# Reshaping an antibody Fv against a RelE/ParE family toxin

The surface this antibody covers is mostly helical, with alanine, leucine and valine side chains lying among charged and polar ones. It belongs to a RelE/ParE family toxin from a type II toxin-antitoxin system of Pseudomonadota. All structures here are predictions, and effects on binding are computed from them rather than measured.

Target sequence: MPELEWTELARADLLAIVDYISDDNPDAAQRLKDDIEAKTAKLSEYPKLYRPGRILGTRELVVWANYVIVYSEDPFVVRILRVLHAAQQWPPAAAVSSSNPASQ

Starting Fv: VH: EVQLLESGGGLVQPGGSLRLSCAASGFIFSLFYMSWVRQAPGKGLEWVSTIDTFDGGTYDAESVKGRFTISRDNSKNTLYLQMNSLRAEDTAVYYCAKEKVTVSNDQPNYYLNPWGQGTLVTVSS VL: QSALTQPRSVSGSPGQSVTISCTGTRSNIGDSDGVSWYQQHPGKAPKVIIYDVSKRPSGVPDRFSGSKSGNTASLTISGLQAEDEADYYCSARENYRWLFGGGTKVTVL

Numbering is sequential along each chain. Binder residues always carry the label VH or VL, and unlabelled residues are the target's. At the start, CDR-H1 reaches from L15 across to K33, CDR-H2 covers R11, L14 and L15, and CDR-H3 follows the helix from E8 to D19 while also reaching R82.

## 1. VH V101→F

VH V101 in CDR-H3 rests against A12, L15 and A16. With phenylalanine there, predicted binding is weaker, and the starting design remains the running best. The ring meets the same residues, but its surroundings shift: VH V103 reaches D13, VL Y96 reaches E8, and VH I28 leaves Q30. Probably the loop lies too close to these alanines to take a ring comfortably.

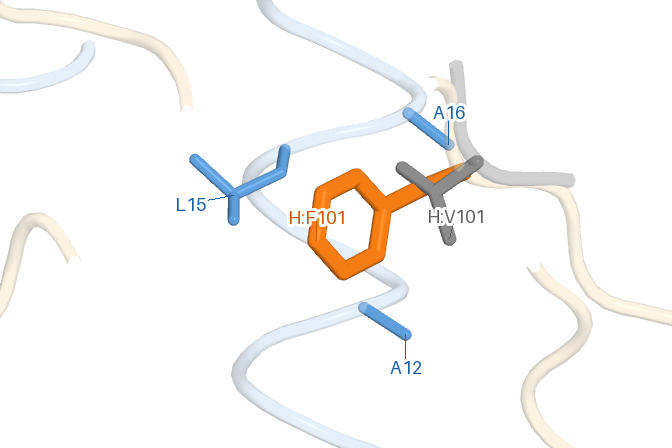
VH V101→F beside A12, L15 and A16, with the old side chain gray, the new one orange and target residues blue. These views use one predicted model apiece and draw its polar contacts as dashes; some don't hold up in repeat predictions, and the text doesn't count them.

## 2. VH S30→R and VH Y111→H

VH S30 in CDR-H1 only grazes Q30, and VH Y111 in CDR-H3 has no steady target contact. This candidate comes out ahead in the prediction, and both mutations are carried forward. The arginine lies along Q30, hydrogen-bonds to it and forms a salt bridge with D34. VH T53 gains a backbone hydrogen bond to K33, although VH K98 loses its salt bridge to D19. Since the histidine makes no lasting contact, arginine is the likelier contributor, but this pair cannot separate them.

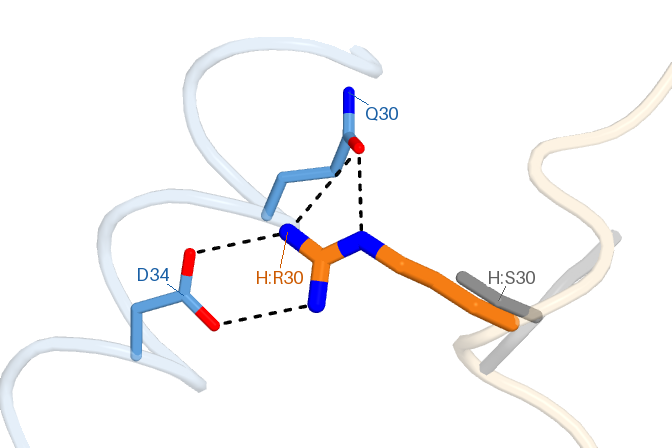
VH S30→R with target Q30 and D34.

## 3. VH D106→F

In CDR-H3, VH D106 forms a salt bridge with R82. Phenylalanine leaves predicted affinity about the same and is not kept. The ring settles against P92 instead, so a nonpolar contact may be making up for the lost charge pair.

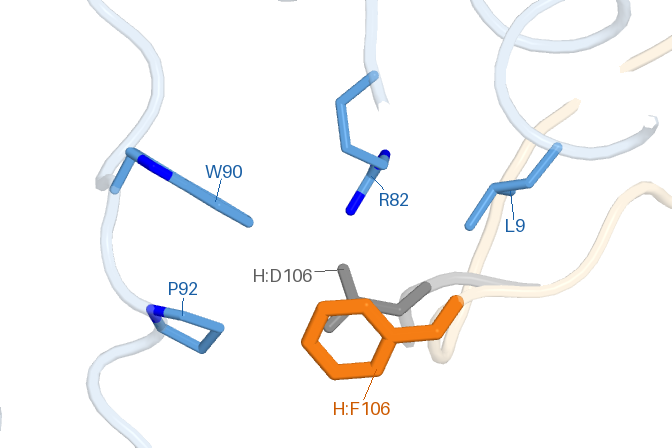
VH D106→F among target L9, R82, W90 and P92.

## 4. VH T53→H and VH Y110→P

VH T53 in CDR-H2 makes the backbone hydrogen bond to K33, while VH Y110 in CDR-H3 hydrogen-bonds to E8. Replacing both is predicted to impair binding severely, and the pair is dropped. The complex cannot be modelled with confidence, so there are no contacts to explain the result. Histidine's bulk or proline's constraint on the backbone could each be responsible.

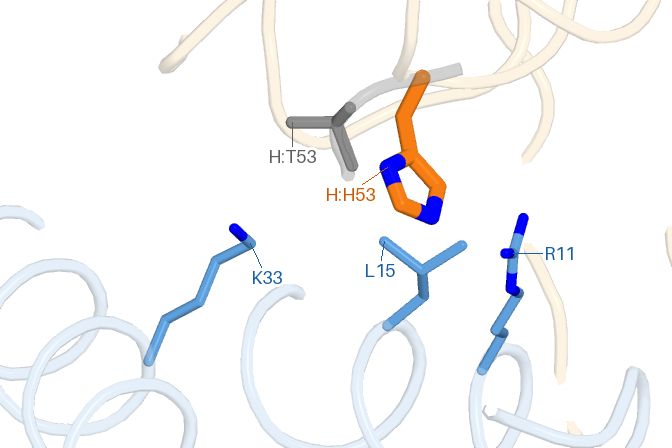
VH T53→H near target R11, L15 and K33.

## 5. VH L31→F and VH D106→N

VH L31 in CDR-H1 nestles among V18, A29, Q30 and K33, and VH D106 pairs with R82. The candidate comes out behind in the prediction and is set aside. Asparagine still hydrogen-bonds to R82, but phenylalanine loses A29. The hydrogen bonds from VH R30 to Q30 and VH T53 to K33 also go, as does a salt bridge from VH D52 to R11. Given that losing the aspartate was tolerated before, I suspect the ring.

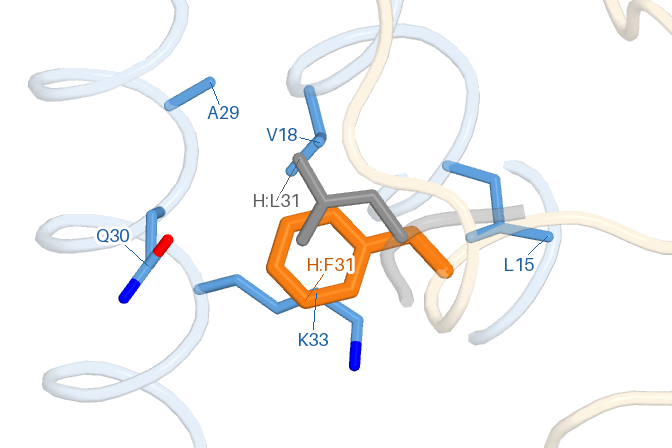
VH L31→F amid target L15, V18, A29, Q30 and K33.

## 6. VH T53→A

The hydrogen bond between VH T53 and K33 involves the backbone. On changing the side chain to alanine, predicted affinity increases, making this the running best. The bond survives, and neighbouring VH F54 now touches K33 too. A smaller side chain plausibly lets CDR-H2 sit more snugly.

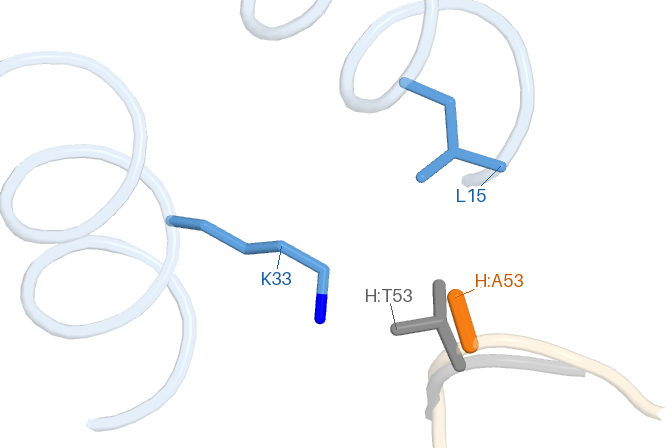
VH T53→A with target L15 and K33.

## 7. VH A53→Y and VL Y96→H

VH A53 holds that backbone bond, and VL Y96 in CDR-L3 leans on E8. Together the mutations are expected to hurt badly, so neither stays. The new tyrosine touches L15 but has no bond to K33, and the histidine lets go of E8. CDR-H1 also loses contacts with P26, D34 and L15. A large ring at VH position 53 may force the binder to shift, though the VL mutation could contribute.

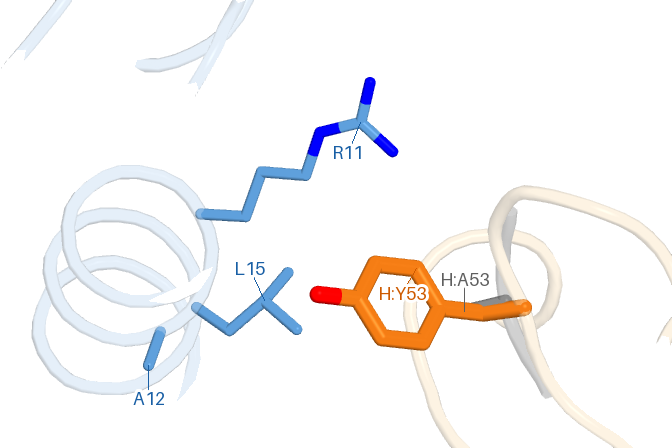
VH A53→Y near target R11, A12 and L15, with the old binder superimposed on the new pose.

## 8. VH F54→I and VH P108→G

VH F54 in CDR-H2 covers R11, L14 and L15, while VH P108 in CDR-H3 sits against E8 and A12. Predicted binding is far weaker, and the running best stands. Isoleucine keeps those three partners and reaches W6, but loses the ring's contact with K33. Glycine merely brushes L9 and A12, and the bond from VH Y110 to E8 disappears. Less aromatic surface and a looser CDR-H3 are both plausible causes.

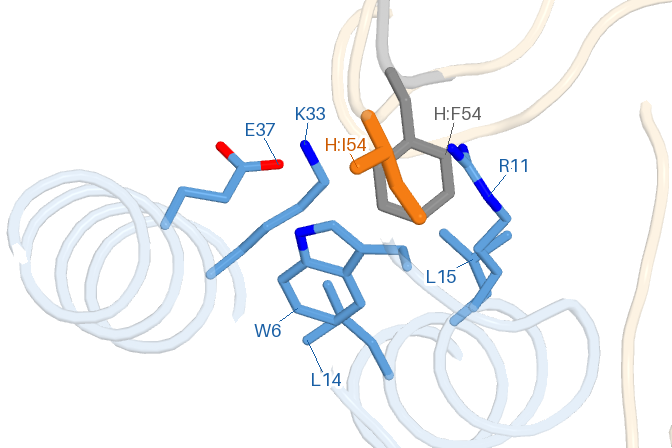
VH F54→I with target W6, R11, L14, L15, K33 and E37.

## 9. VH D55→E

VH D55 in CDR-H2 forms a salt bridge with R11. Lengthening it to glutamate is predicted to impair binding, so aspartate stays. The salt bridge persists, but VH F54 comes away from K33. Perhaps the loop has to move to fit the extra methylene while keeping the charges paired.

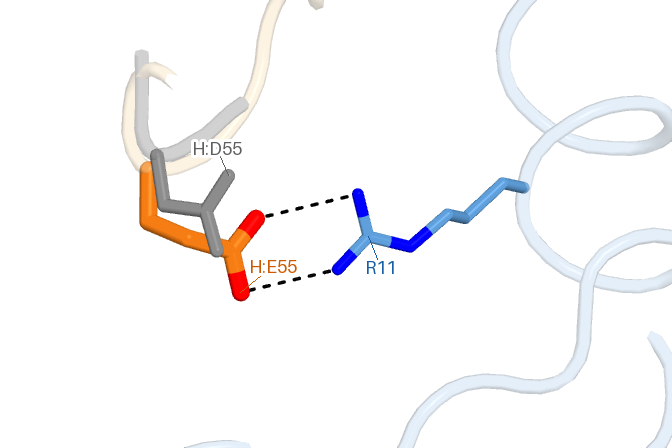
VH D55→E beside target R11.

## 10. VH T102→S

VH T102 in CDR-H3 makes only glancing contact with A16. Serine makes no appreciable difference to the prediction and is not adopted. It skims A16 in the same way, while VH V103 picks up L9. The threonine's methyl group seems to matter little.

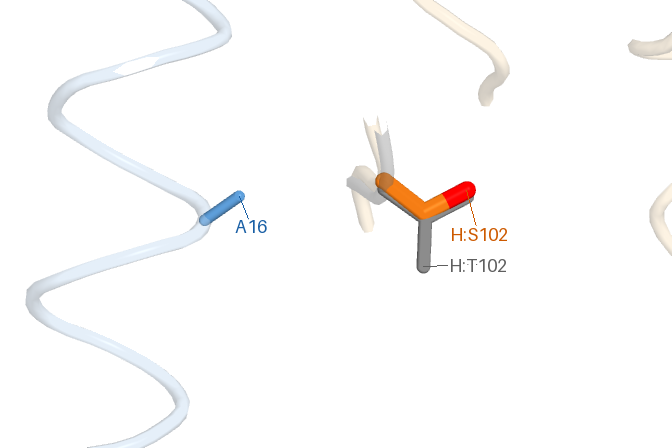
VH T102→S beside target A16.

## 11. VH L31→Y

In the running best, VH L31 lies against A29, Q30 and K33. Predicted affinity decreases sharply with tyrosine, and leucine is retained. The ring touches V18 and K33 but gives up A29 and Q30. VH R30 loses D34, and both VH A53 and VH F54 lose their contacts with K33. This echoes the earlier phenylalanine and suggests a site too tight for an aromatic ring.

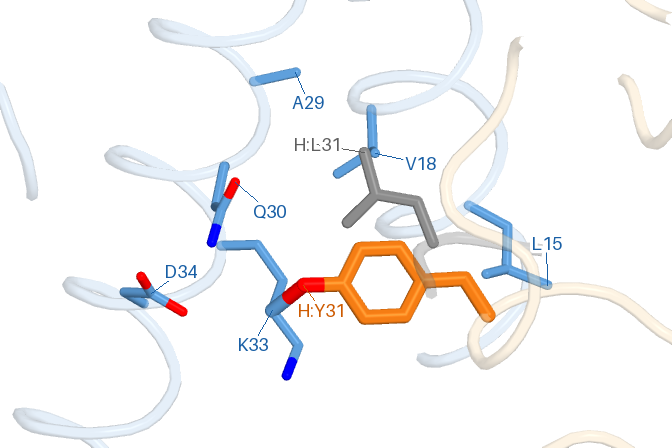
VH L31→Y among target L15, V18, A29, Q30, K33 and D34.

## 12. VH R30→S

VH R30 engages Q30 and D34, and this mutation restores the original serine while leaving VH H111 in place. The candidate falls far behind in the prediction, so arginine stays. Serine finds no steady partner, and the contacts of VH I28 with P26, VH Y33 with L15 and VH A53 with K33 are lost. This isolates the arginine's value: its reach and charge probably anchor this end of the interface.

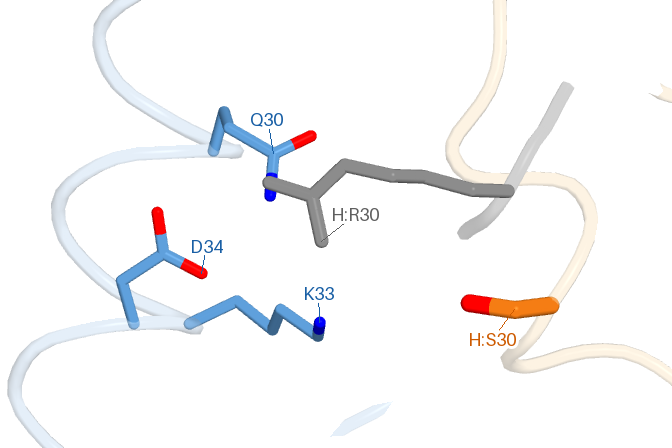
VH R30→S with target Q30, K33 and D34.

## 13. VH F29→I

VH F29 belongs to CDR-H1 but has no steady contact with the target. Isoleucine is predicted to improve binding and joins the running best. It stays off the target as well, yet VH F32 gains V18 and S22, and VH A53 gains L15. Some contacts with R11, K33 and A16 lapse. The effect is presumably indirect, through repacking beneath the loop.

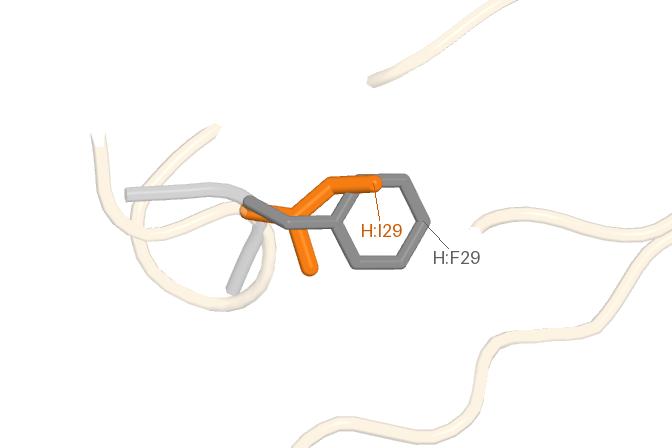
VH F29→I, with no target residue close enough to be drawn.

## 14. VH R30→D and VH F32→H

VH R30 holds Q30 and D34, and nearby VH F32 now spans V18, D19 and S22. This combination is expected to hurt and is not carried forward. Aspartate makes no stable contact, and histidine keeps only D19. CDR-H3 gains a salt bridge from VH K100 to D23 but loses contacts with E8. Repulsion from D34 and poorer coverage of V18 could both play a part.

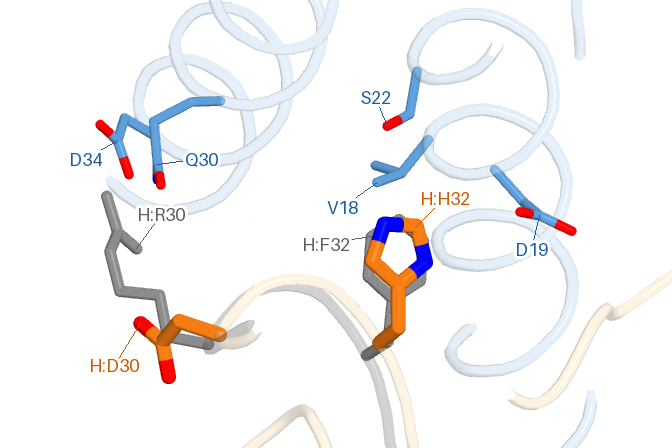
VH R30→D and VH F32→H with target V18, D19, S22, Q30 and D34.

## 15. VH L31→Q

VH L31 sits among V18, A29, Q30 and K33. Glutamine gives weaker predicted binding, leaving the running best unchanged. It hydrogen-bonds to Q30 and the backbone of P26 but loses K33, and VH F32 slips off S22. The new bonds apparently do not repay the cost of stripping water from an amide in a partly nonpolar site.

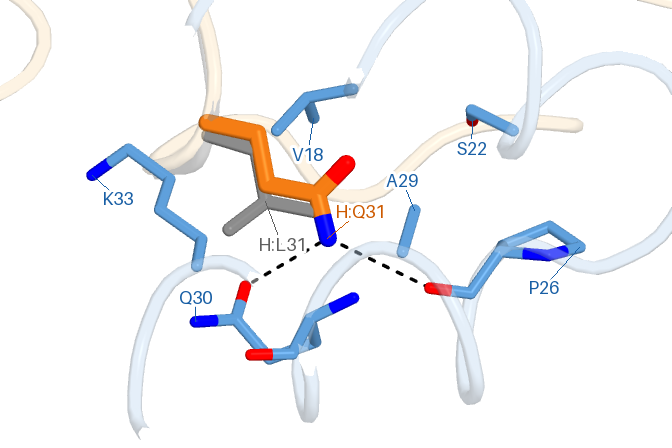
VH L31→Q amid target V18, S22, P26, A29, Q30 and K33.

## 16. VH V101→I and VH Y110→K

VH V101 touches A12 and L15, and VH Y110 hydrogen-bonds to E8. The pair comes out about level in the prediction and is not kept. Isoleucine preserves the valine's contacts, lysine finds no steady partner, and VH D106 reaches L9. The bond to E8 looks dispensable, unless the two mutations offset each other.

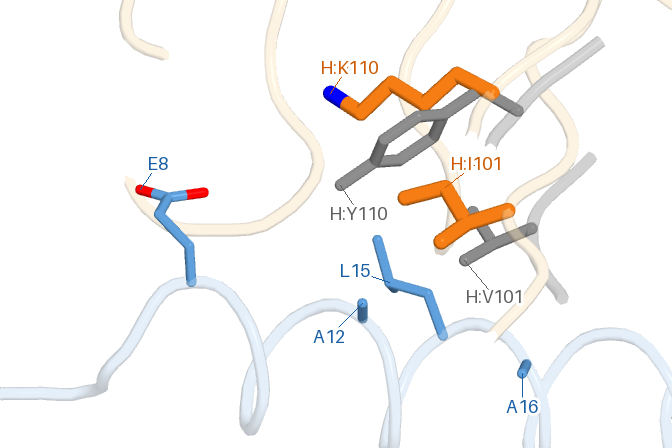
VH V101→I and VH Y110→K with target E8, A12, L15 and A16.

## 17. VH L31→F and VH F32→I

VH L31 contacts V18, A29, Q30 and K33, while VH F32 covers V18, D19 and S22. Predicted affinity decreases greatly, and both mutations are discarded. The new phenylalanine keeps the leucine's partners, but isoleucine retains only D19. VH R30 leaves Q30 and ends up near the like-charged K33, which loses its bond to VH A53. Crowding at VH position 31 again seems likely, possibly compounded by losing the ring next door.

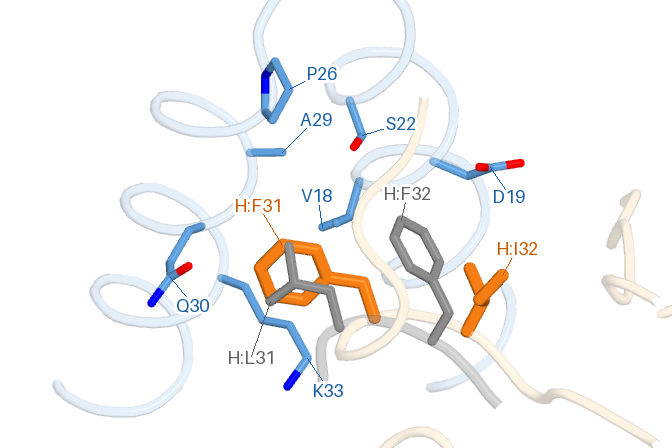
VH L31→F and VH F32→I with target V18, D19, S22, P26, A29, Q30 and K33.

## 18. VH P108→T

VH P108 rests on E8 and A12. With threonine, predicted binding is essentially unchanged, so proline stays. Threonine contacts L9 and A12, VH D106 also meets L9, and VL Y96 hydrogen-bonds to E8. This edge appears able to trade one set of contacts for another.

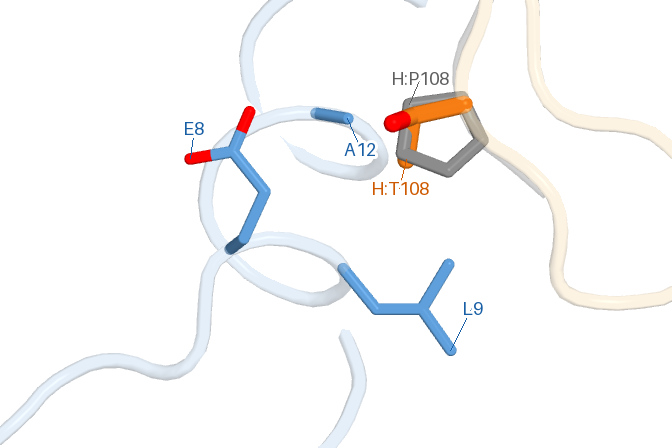
VH P108→T beside target E8, L9 and A12.

## What this target wants from a binder

The best design overall is candidate 13, which carries VH F29→I, VH S30→R, VH T53→A and VH Y111→H. Its predicted binding is far stronger than the starting design's, and its interface is modelled with confidence.

Final Fv: VH: EVQLLESGGGLVQPGGSLRLSCAASGFIIRLFYMSWVRQAPGKGLEWVSTIDAFDGGTYDAESVKGRFTISRDNSKNTLYLQMNSLRAEDTAVYYCAKEKVTVSNDQPNYHLNPWGQGTLVTVSS VL: QSALTQPRSVSGSPGQSVTISCTGTRSNIGDSDGVSWYQQHPGKAPKVIIYDVSKRPSGVPDRFSGSKSGNTASLTISGLQAEDEADYYCSARENYRWLFGGGTKVTVL

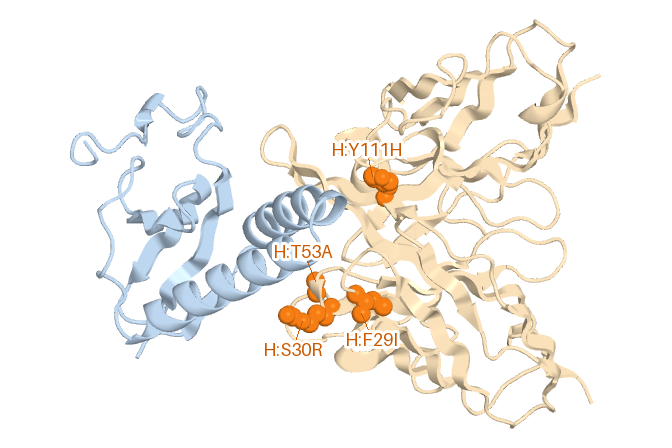
The whole final complex, with the target pale blue, the binder pale orange and side chains that differ from the start as orange spheres.

The predictions favor a closely fitted CDR-H1. That means a long, positive VH R30 for Q30 and D34, a medium-sized aliphatic VH L31 among V18, A29 and K33, and VH I29 supporting the loop. In CDR-H2 they favor a small VH A53 that preserves the backbone bond to K33. Phenylalanines also appear useful, VH F32 over V18 and S22 and VH F54 over L14 and L15, though each was replaced only alongside another mutation. VH D55 is preferred to the longer glutamate.

In CDR-H3, the models favor a branched aliphatic residue at VH position 101 against A12 and L15. VH K98 and VH K100 pair with D19 in the final model but were never varied. VH positions 102, 106, 108 and 110 each accept a substitution with little predicted change.

The predictions argue against aromatic rings at VH positions 31 and 101, glutamine at VH position 31, and serine at VH position 30. On the less certain evidence of paired mutations, they also discourage an acid at VH position 30, bulk at VH position 53, glycine at VH position 108 and proline at VH position 110.